The target is a ribosomal protein S5 domain 2-type protein from Agaricales.

Target sequence: MTSSSANDGWPYPVYASSRVTEHKSAFLAHATTLKDTSELETLLEHLRALPRMKKTTHCMLAYRISGPSDGPVNTGQDDGGEGGAGDRLARLLELSGRENVVVVVWRWYGGVKLGSDRWKRISDVAKEALAQGDFVKPSISSQPPPRNKKKR

Starting nanobody, numbered sequentially along the chain: EVQVVESGGGLVQPGGSLRLSCAASGFTSFPMDNIWAWYRQAPGNQHERVAIILDIDKTEYPDSVKGRFTISRDNAKNTGYLQMNSLKSEDTAVYYCARIAYDKDLPVYRNYWGQGTQVTVSS

Predicted starting complex, target first:
Amino acid sequence: MTSSSANDGWPYPVYASSRVTEHKSAFLAHATTLKDTSELETLLEHLRALPRMKKTTHCMLAYRISGPSDGPVNTGQDDGGEGGAGDRLARLLELSGRENVVVVVWRWYGGVKLGSDRWKRISDVAKEALAQGDFVKPSISSQPPPRNKKKR
Amino acid sequence: EVQVVESGGGLVQPGGSLRLSCAASGFTSFPMDNIWAWYRQAPGNQHERVAIILDIDKTEYPDSVKGRFTISRDNAKNTGYLQMNSLKSEDTAVYYCARIAYDKDLPVYRNYWGQGTQVTVSS
């Protein structure tokens, strides 16, 4: 079996935010297509195997998956050790209006409590990752598609 | 520098066909993934994805174009294509190609967008 692609273990592109550091904590988000909750564990294993993912302390997530044609959207969330994070991520996805998407936010706790500042960081990285993959609804005004982004 | 260039847009009558092409170049380390997507945006609407082809050769389309649009690629030429058949007035939009590539230095996927090509379906 070739190891020719980044899709080893996951068939859809995975998008990421920048890594954001505050007071020895770091935050990073991933966003990708998720069509079935049975694939969530496979996704998380794939994400943990990516470079620089060792020693995460928190794994927060939310998803929205299309239901049967007449059924409700299948949603879910996990605080991942960060109480209240799941609700915030789920709200973000609900406002996006996109389906078949999961956002995962990772934290490396650095030993300093951040208090309420952590919510801004969690939201910021989640929004960035979702935007990279075009998983966010544009604003009420028409906007052109994203431009090519410079390599960092 | 990465460049993505669409071509093949134009004016066509309802029921007609167009083939869009998308050429990508300028990668310093050519990505092994061959993922392409096509999006469109009509005035007053949000943009929408109309086709994606994954590295495992799986394609996906929204219901609005399924059966009429076909995405394909030529990996040797780093080129993506969108065949659009049975065109309708509601298909009028600017069409954008995205080359979706994994950059192992970052390591993240990035979407590299073309500047867009106008497709107008008018009787």

All structures and changes in binding described here are computational predictions, and none has been checked by experiment.

## Y109L

Y109L, in the binder's CDR3, is predicted to bind far worse than the starting design. Y109 hydrogen-bonds to target N7, rests against target P13 and V14, and pairs its backbone with that of V14. Leucine keeps some hydrophobic bulk but lacks the ring and hydroxyl, which probably let tyrosine serve a nonpolar patch and a polar neighbour at once. The mutant cannot be placed reliably on the target, so its contacts are unknown, and Y109 stays.

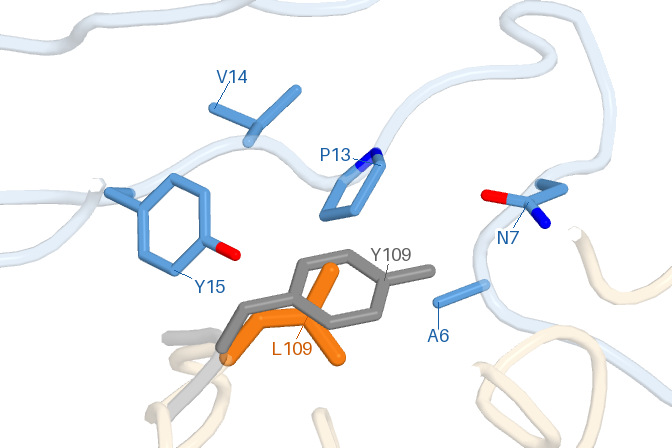
Y109L laid onto the earlier design's pose, with the old side chain in gray, the new one in orange and target N7, P13, V14 and Y15 in blue. Throughout, dashed lines are the polar contacts of just the one model drawn; only those that persist from model to model count as bonds in the text.

## E60I

The CDR2 edit E60I ranks far lower than the starting design. Binder E60 lies against target Y12, hydrogen-bonds to it and forms a salt bridge with target K35. Isoleucine could offer the ring a nonpolar surface, but its side chain can make neither polar interaction. That loss is the likely cause, although the mutant has no dependable modelled complex to confirm it. E60 is kept.

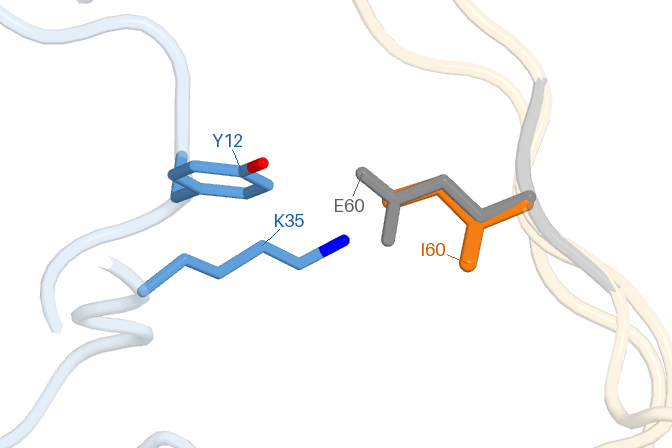
E60I overlaid on the earlier design's pose, beside target Y12 and K35.

## R110H

With R110H in CDR3, the binder is predicted to bind far worse. R110 only grazes target Q132, yet with histidine in its place the binder finds no clear position on the target. Histidine is shorter and mostly uncharged, so reach or charge may matter, but so slight a contact does not explain so large a drop. The edit is dropped.

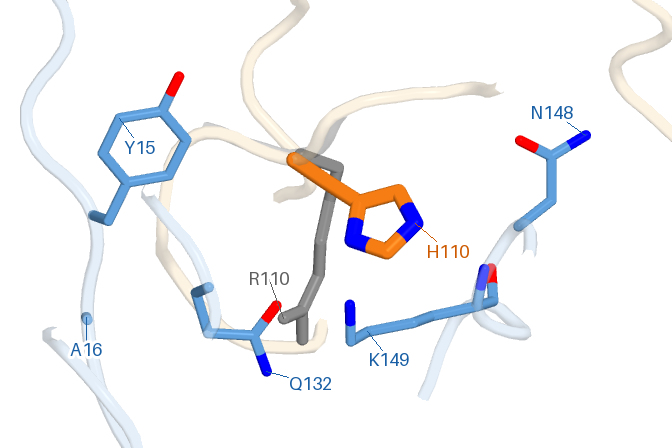
R110H on the earlier design's pose, with target Y15, A16, Q132, N148 and K149.

## R110S

R110S puts a small polar residue at the same position and ranks far lower than the starting design. Again, no trustworthy arrangement of the complex emerges. Since both a ring and a small side chain fare badly, crowding is an unlikely common cause. Arginine may instead help shape CDR3, where it sits between the binder's contact residues Y109 and N111. R110 remains.

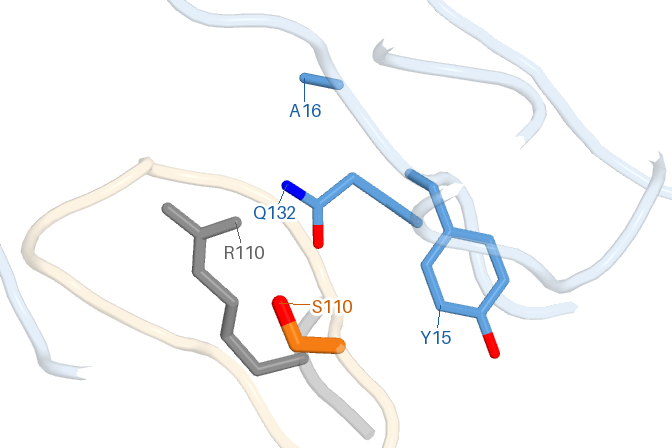
R110S on the earlier design's pose, near target Y15, A16 and Q132.

## D105Y

The CDR3 mutant D105Y is predicted to bind far worse. Binder D105 has no lasting contact with the target in the starting design, and the mutant's placement is uncertain, so contacts offer no explanation. Trading a small acid for a bulky ring might disturb the loop or remove a loose attraction to the target's basic C-terminal tail. The starting design is still the best design so far.

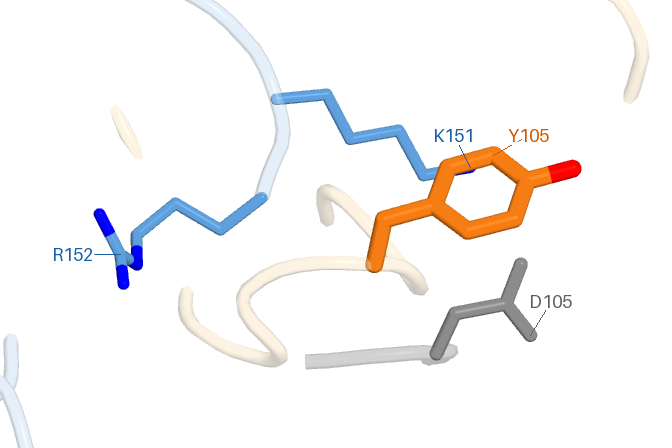
D105Y superimposed on the earlier design's pose, with target K151 and R152.

## D55K

D55K, in CDR2, ranks higher than the starting design. Where aspartate only brushes target S5 and N7, lysine hydrogen-bonds to the backbone of target W10. Its long side chain ends in an amine that can donate to a backbone carbonyl, which aspartate cannot do, and this plausibly accounts for the gain. Elsewhere, binder Y39 loses its contact with target D134. D55K is carried forward in the new best design so far.

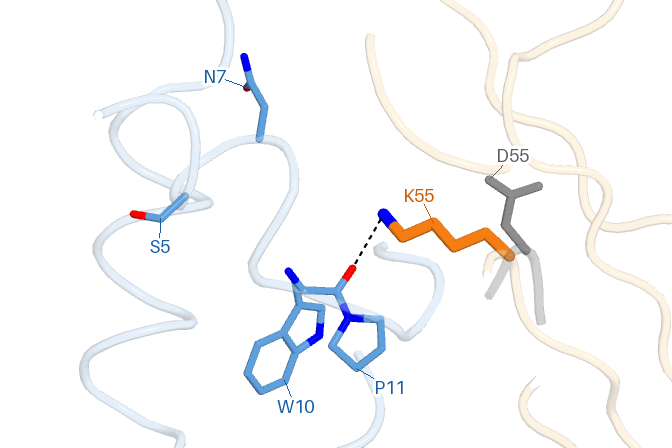
D55K with target S5, N7, W10 and P11.

## I100Y

Adding I100Y in CDR3 gives a mutant that ranks far lower than the D55K design. Binder I100 sits against target P13. Tyrosine keeps that contact, extends to target V14 and Y15, and hydrogen-bonds to the V14 backbone, but the binder shifts on the target.

In the shifted complex, binder I52 meets target P13 and binder L54 meets target P11. Binder P107 moves from target P51 to R52, while the backbones of binder D105 and L106 lose their hydrogen bonds to R52. The ring seems too large for the original fit, so its extra contacts come at the price of rearranging the interface. I100 is retained.

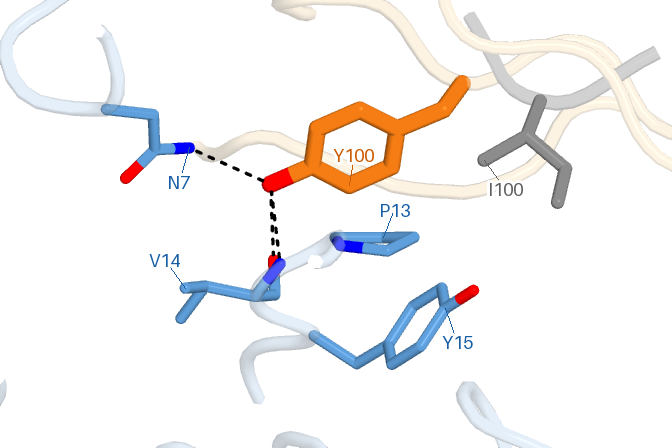
I100Y with target N7, P13, V14 and Y15.

## I56K

The CDR2 edit I56K is predicted to bind better than the D55K design. Neither isoleucine nor lysine holds a contact with the target here, and the gain in contact lies elsewhere, between binder Y102 and target N7. Lysine may suit a solvent-facing position better or subtly adjust the loops, but any such effect is indirect. The best design so far now carries D55K and I56K.

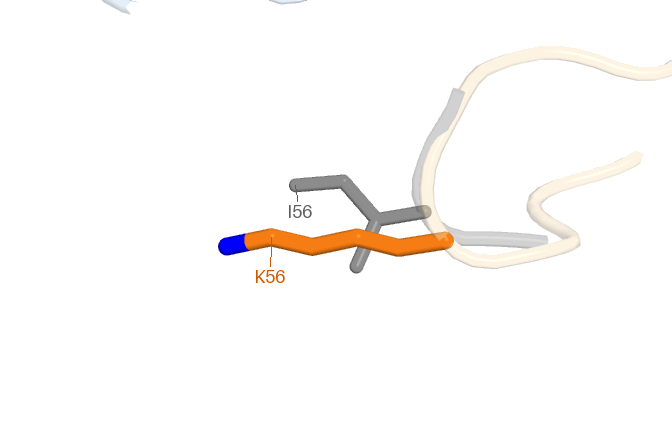
I56K, with no target residue close enough to be drawn.

## P107G

P107G, in CDR3, ranks higher than the best design so far. Proline presses against target P51, whereas glycine only skims target L50 and P51. The backbone hydrogen bond from binder L106 to target R52 also goes, as does the contact of binder V108 with target Y15.

Lost contacts do not in themselves explain an improvement. Proline restricts the backbone and takes up room, so glycine may let the loop settle more comfortably beside this part of the target. P107G joins D55K and I56K.

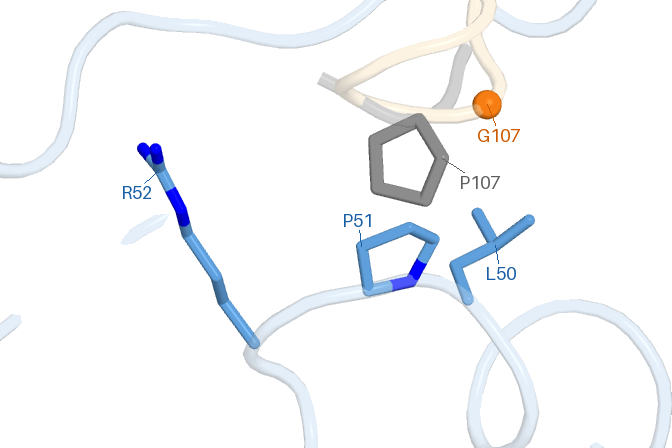
P107G beside target L50, P51 and R52.

## F30G

Predicted binding is about the same with F30G in CDR1. Binder position 30 makes no persistent contact with the target as either phenylalanine or glycine. That a whole aromatic ring can go with so little effect suggests it contributes little to the interface. The edit is not carried forward.

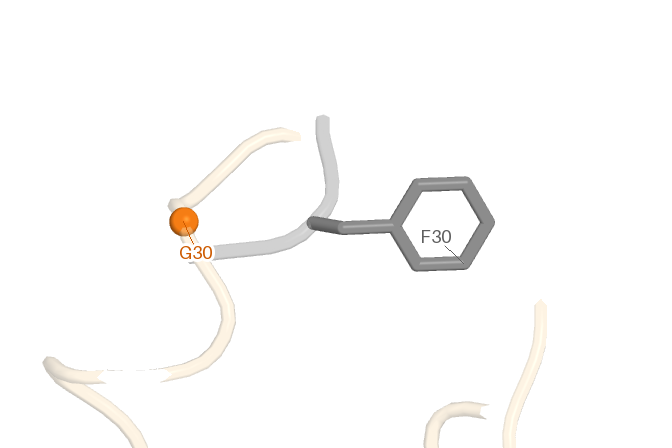
F30G, with the old binder laid onto the new pose and no target residue near enough to be drawn.

## Y112F

Y112F removes a hydroxyl from CDR3 and ranks about level with the best design so far. Although binder Y112 touches target N148 in the starting design, it has no stable contact by this stage, and phenylalanine makes none either. The binder shifts on the target without a clear benefit or cost. The hydroxyl appears dispensable, but Y112 stays.

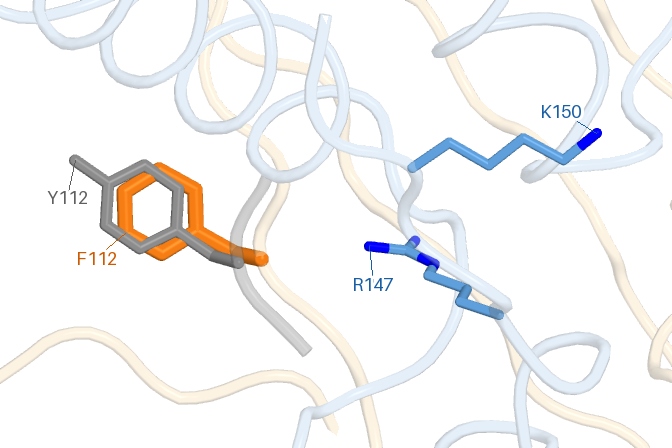
Y112F with target R147 and K150.

## G107V

The CDR3 mutant G107V is predicted to bind far worse than the best design so far. Valine turns glycine's glancing approach to target L50 and P51 into close contact. Nearby, target V14 gains a contact with binder Y109 and loses one with binder V108.

Valine branches close to the backbone and, like proline, is bulkier and more restrictive than glycine. Both rank below glycine despite touching the target more, which suggests that small size or backbone freedom matters more here than covering the surface. G107 is kept.

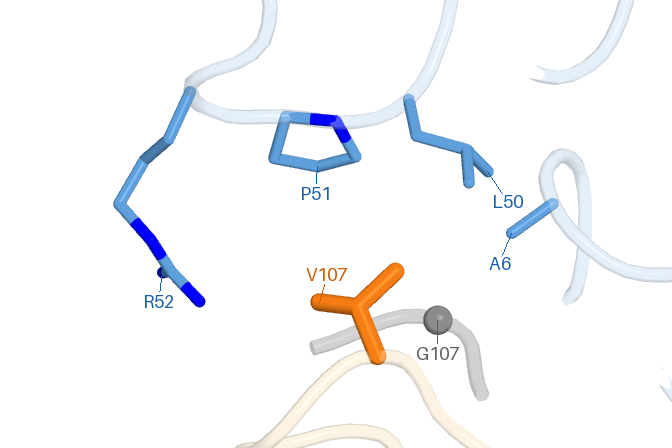
G107V with target A6, L50, P51 and R52.

## D103F

D103F, in CDR3, leaves the ranking essentially unchanged. Neither the aspartate nor the phenylalanine engages the target consistently. This may be why such a large chemical change matters so little: the acid has no fixed partner to lose, and the ring finds no surface to cover. The binder keeps D103.

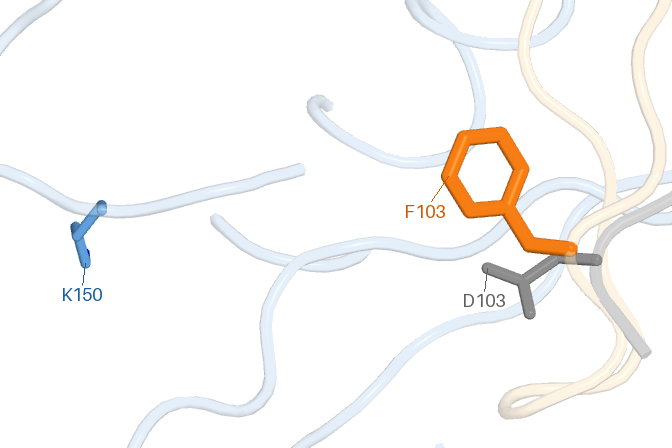
D103F with target K150.

## L106Y

With L106Y in CDR3, the binder is predicted to bind about as well as before. Leucine lightly touches target L50, P51 and R52, while tyrosine settles against R52. Binder H47 also gains a contact with target P145. Aromatic rings often pair well with arginine, but here the added contacts bring no clear advantage, and the edit is set aside.

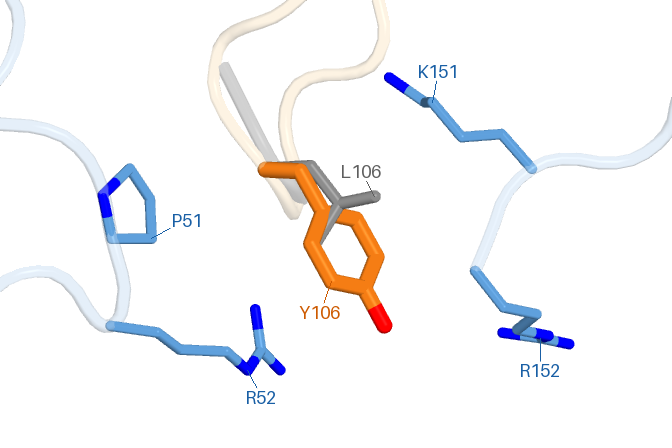
L106Y with target P51, R52, K151 and R152.

## N111A

The CDR3 edit N111A ranks lower than the best design so far. Binder N111 both lies against target Y15 and hydrogen-bonds to it. With alanine those contacts disappear, the binder shifts, and the backbone at position 111 hydrogen-bonds to the backbone of target Q132. The new bond apparently does not make up for the amide's fit with Y15, so N111 stays.

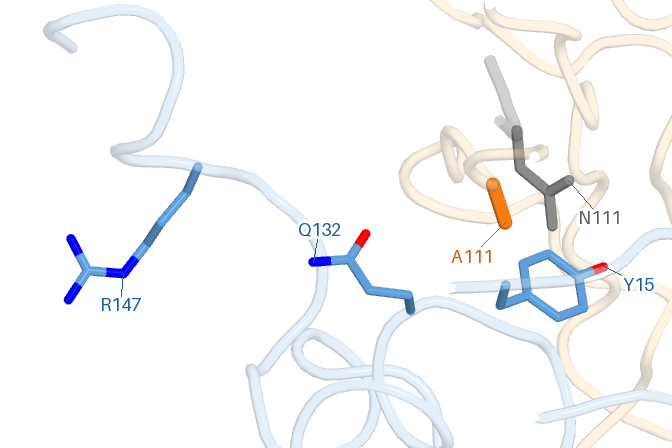
N111A with target Y15, Q132 and R147.

## The resulting design

The best design overall carries D55K, I56K and P107G. It is predicted to bind far better than the starting design, and its interface is modelled with confidence.

Final sequence: EVQVVESGGGLVQPGGSLRLSCAASGFTSFPMDNIWAWYRQAPGNQHERVAIILKKDKTEYPDSVKGRFTISRDNAKNTGYLQMNSLKSEDTAVYYCARIAYDKDLGVYRNYWGQGTQVTVSS

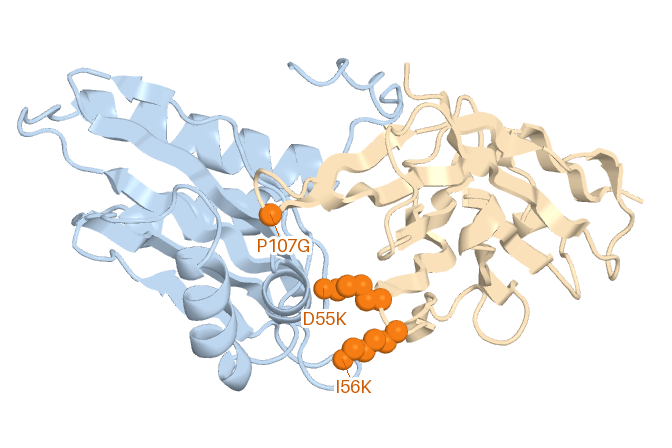
The whole final complex, with the target in pale blue, the binder in pale orange and the side chains that differ from the start as orange spheres.

## What this target wants from a binder

The predictions favor a binder that grips the target's stretch from N7 to A16 with close nonpolar contacts and well-placed hydrogen bonds. In CDR3, they favor tyrosine at 109 for target N7, P13 and V14, a compact hydrophobic residue such as isoleucine at 100 for target P13, and asparagine at 111 for target Y15. In CDR2, they favor glutamate at 60 for target Y12 and K35, and lysine at 55, which in the final model reaches the backbone of target N7 and W10 and lies along P11.

Other modelled contacts were not probed by edits. Along the same stretch, binder D33 and Y102 meet target N7, binder L54 and I35 meet Y12 and P13 respectively, and binder V108 meets V14 and A16. The binder's framework holds the target's C-terminal region, with Q41 at target S142, Q46 at K137, H47 at D134 and P138, and W113 at R147.

Some binder positions matter despite little direct contact: the predictions prefer lysine at 56, glycine at 107, arginine at 110, and aspartate over tyrosine at 105. Positions 30, 103, 106 and 112 tolerate the edit tried at each. The predictions argue against removing the polar groups at 60, 109 and 111, and against adding bulk at 100 or 107, where larger side chains touch more of the target yet rank lower.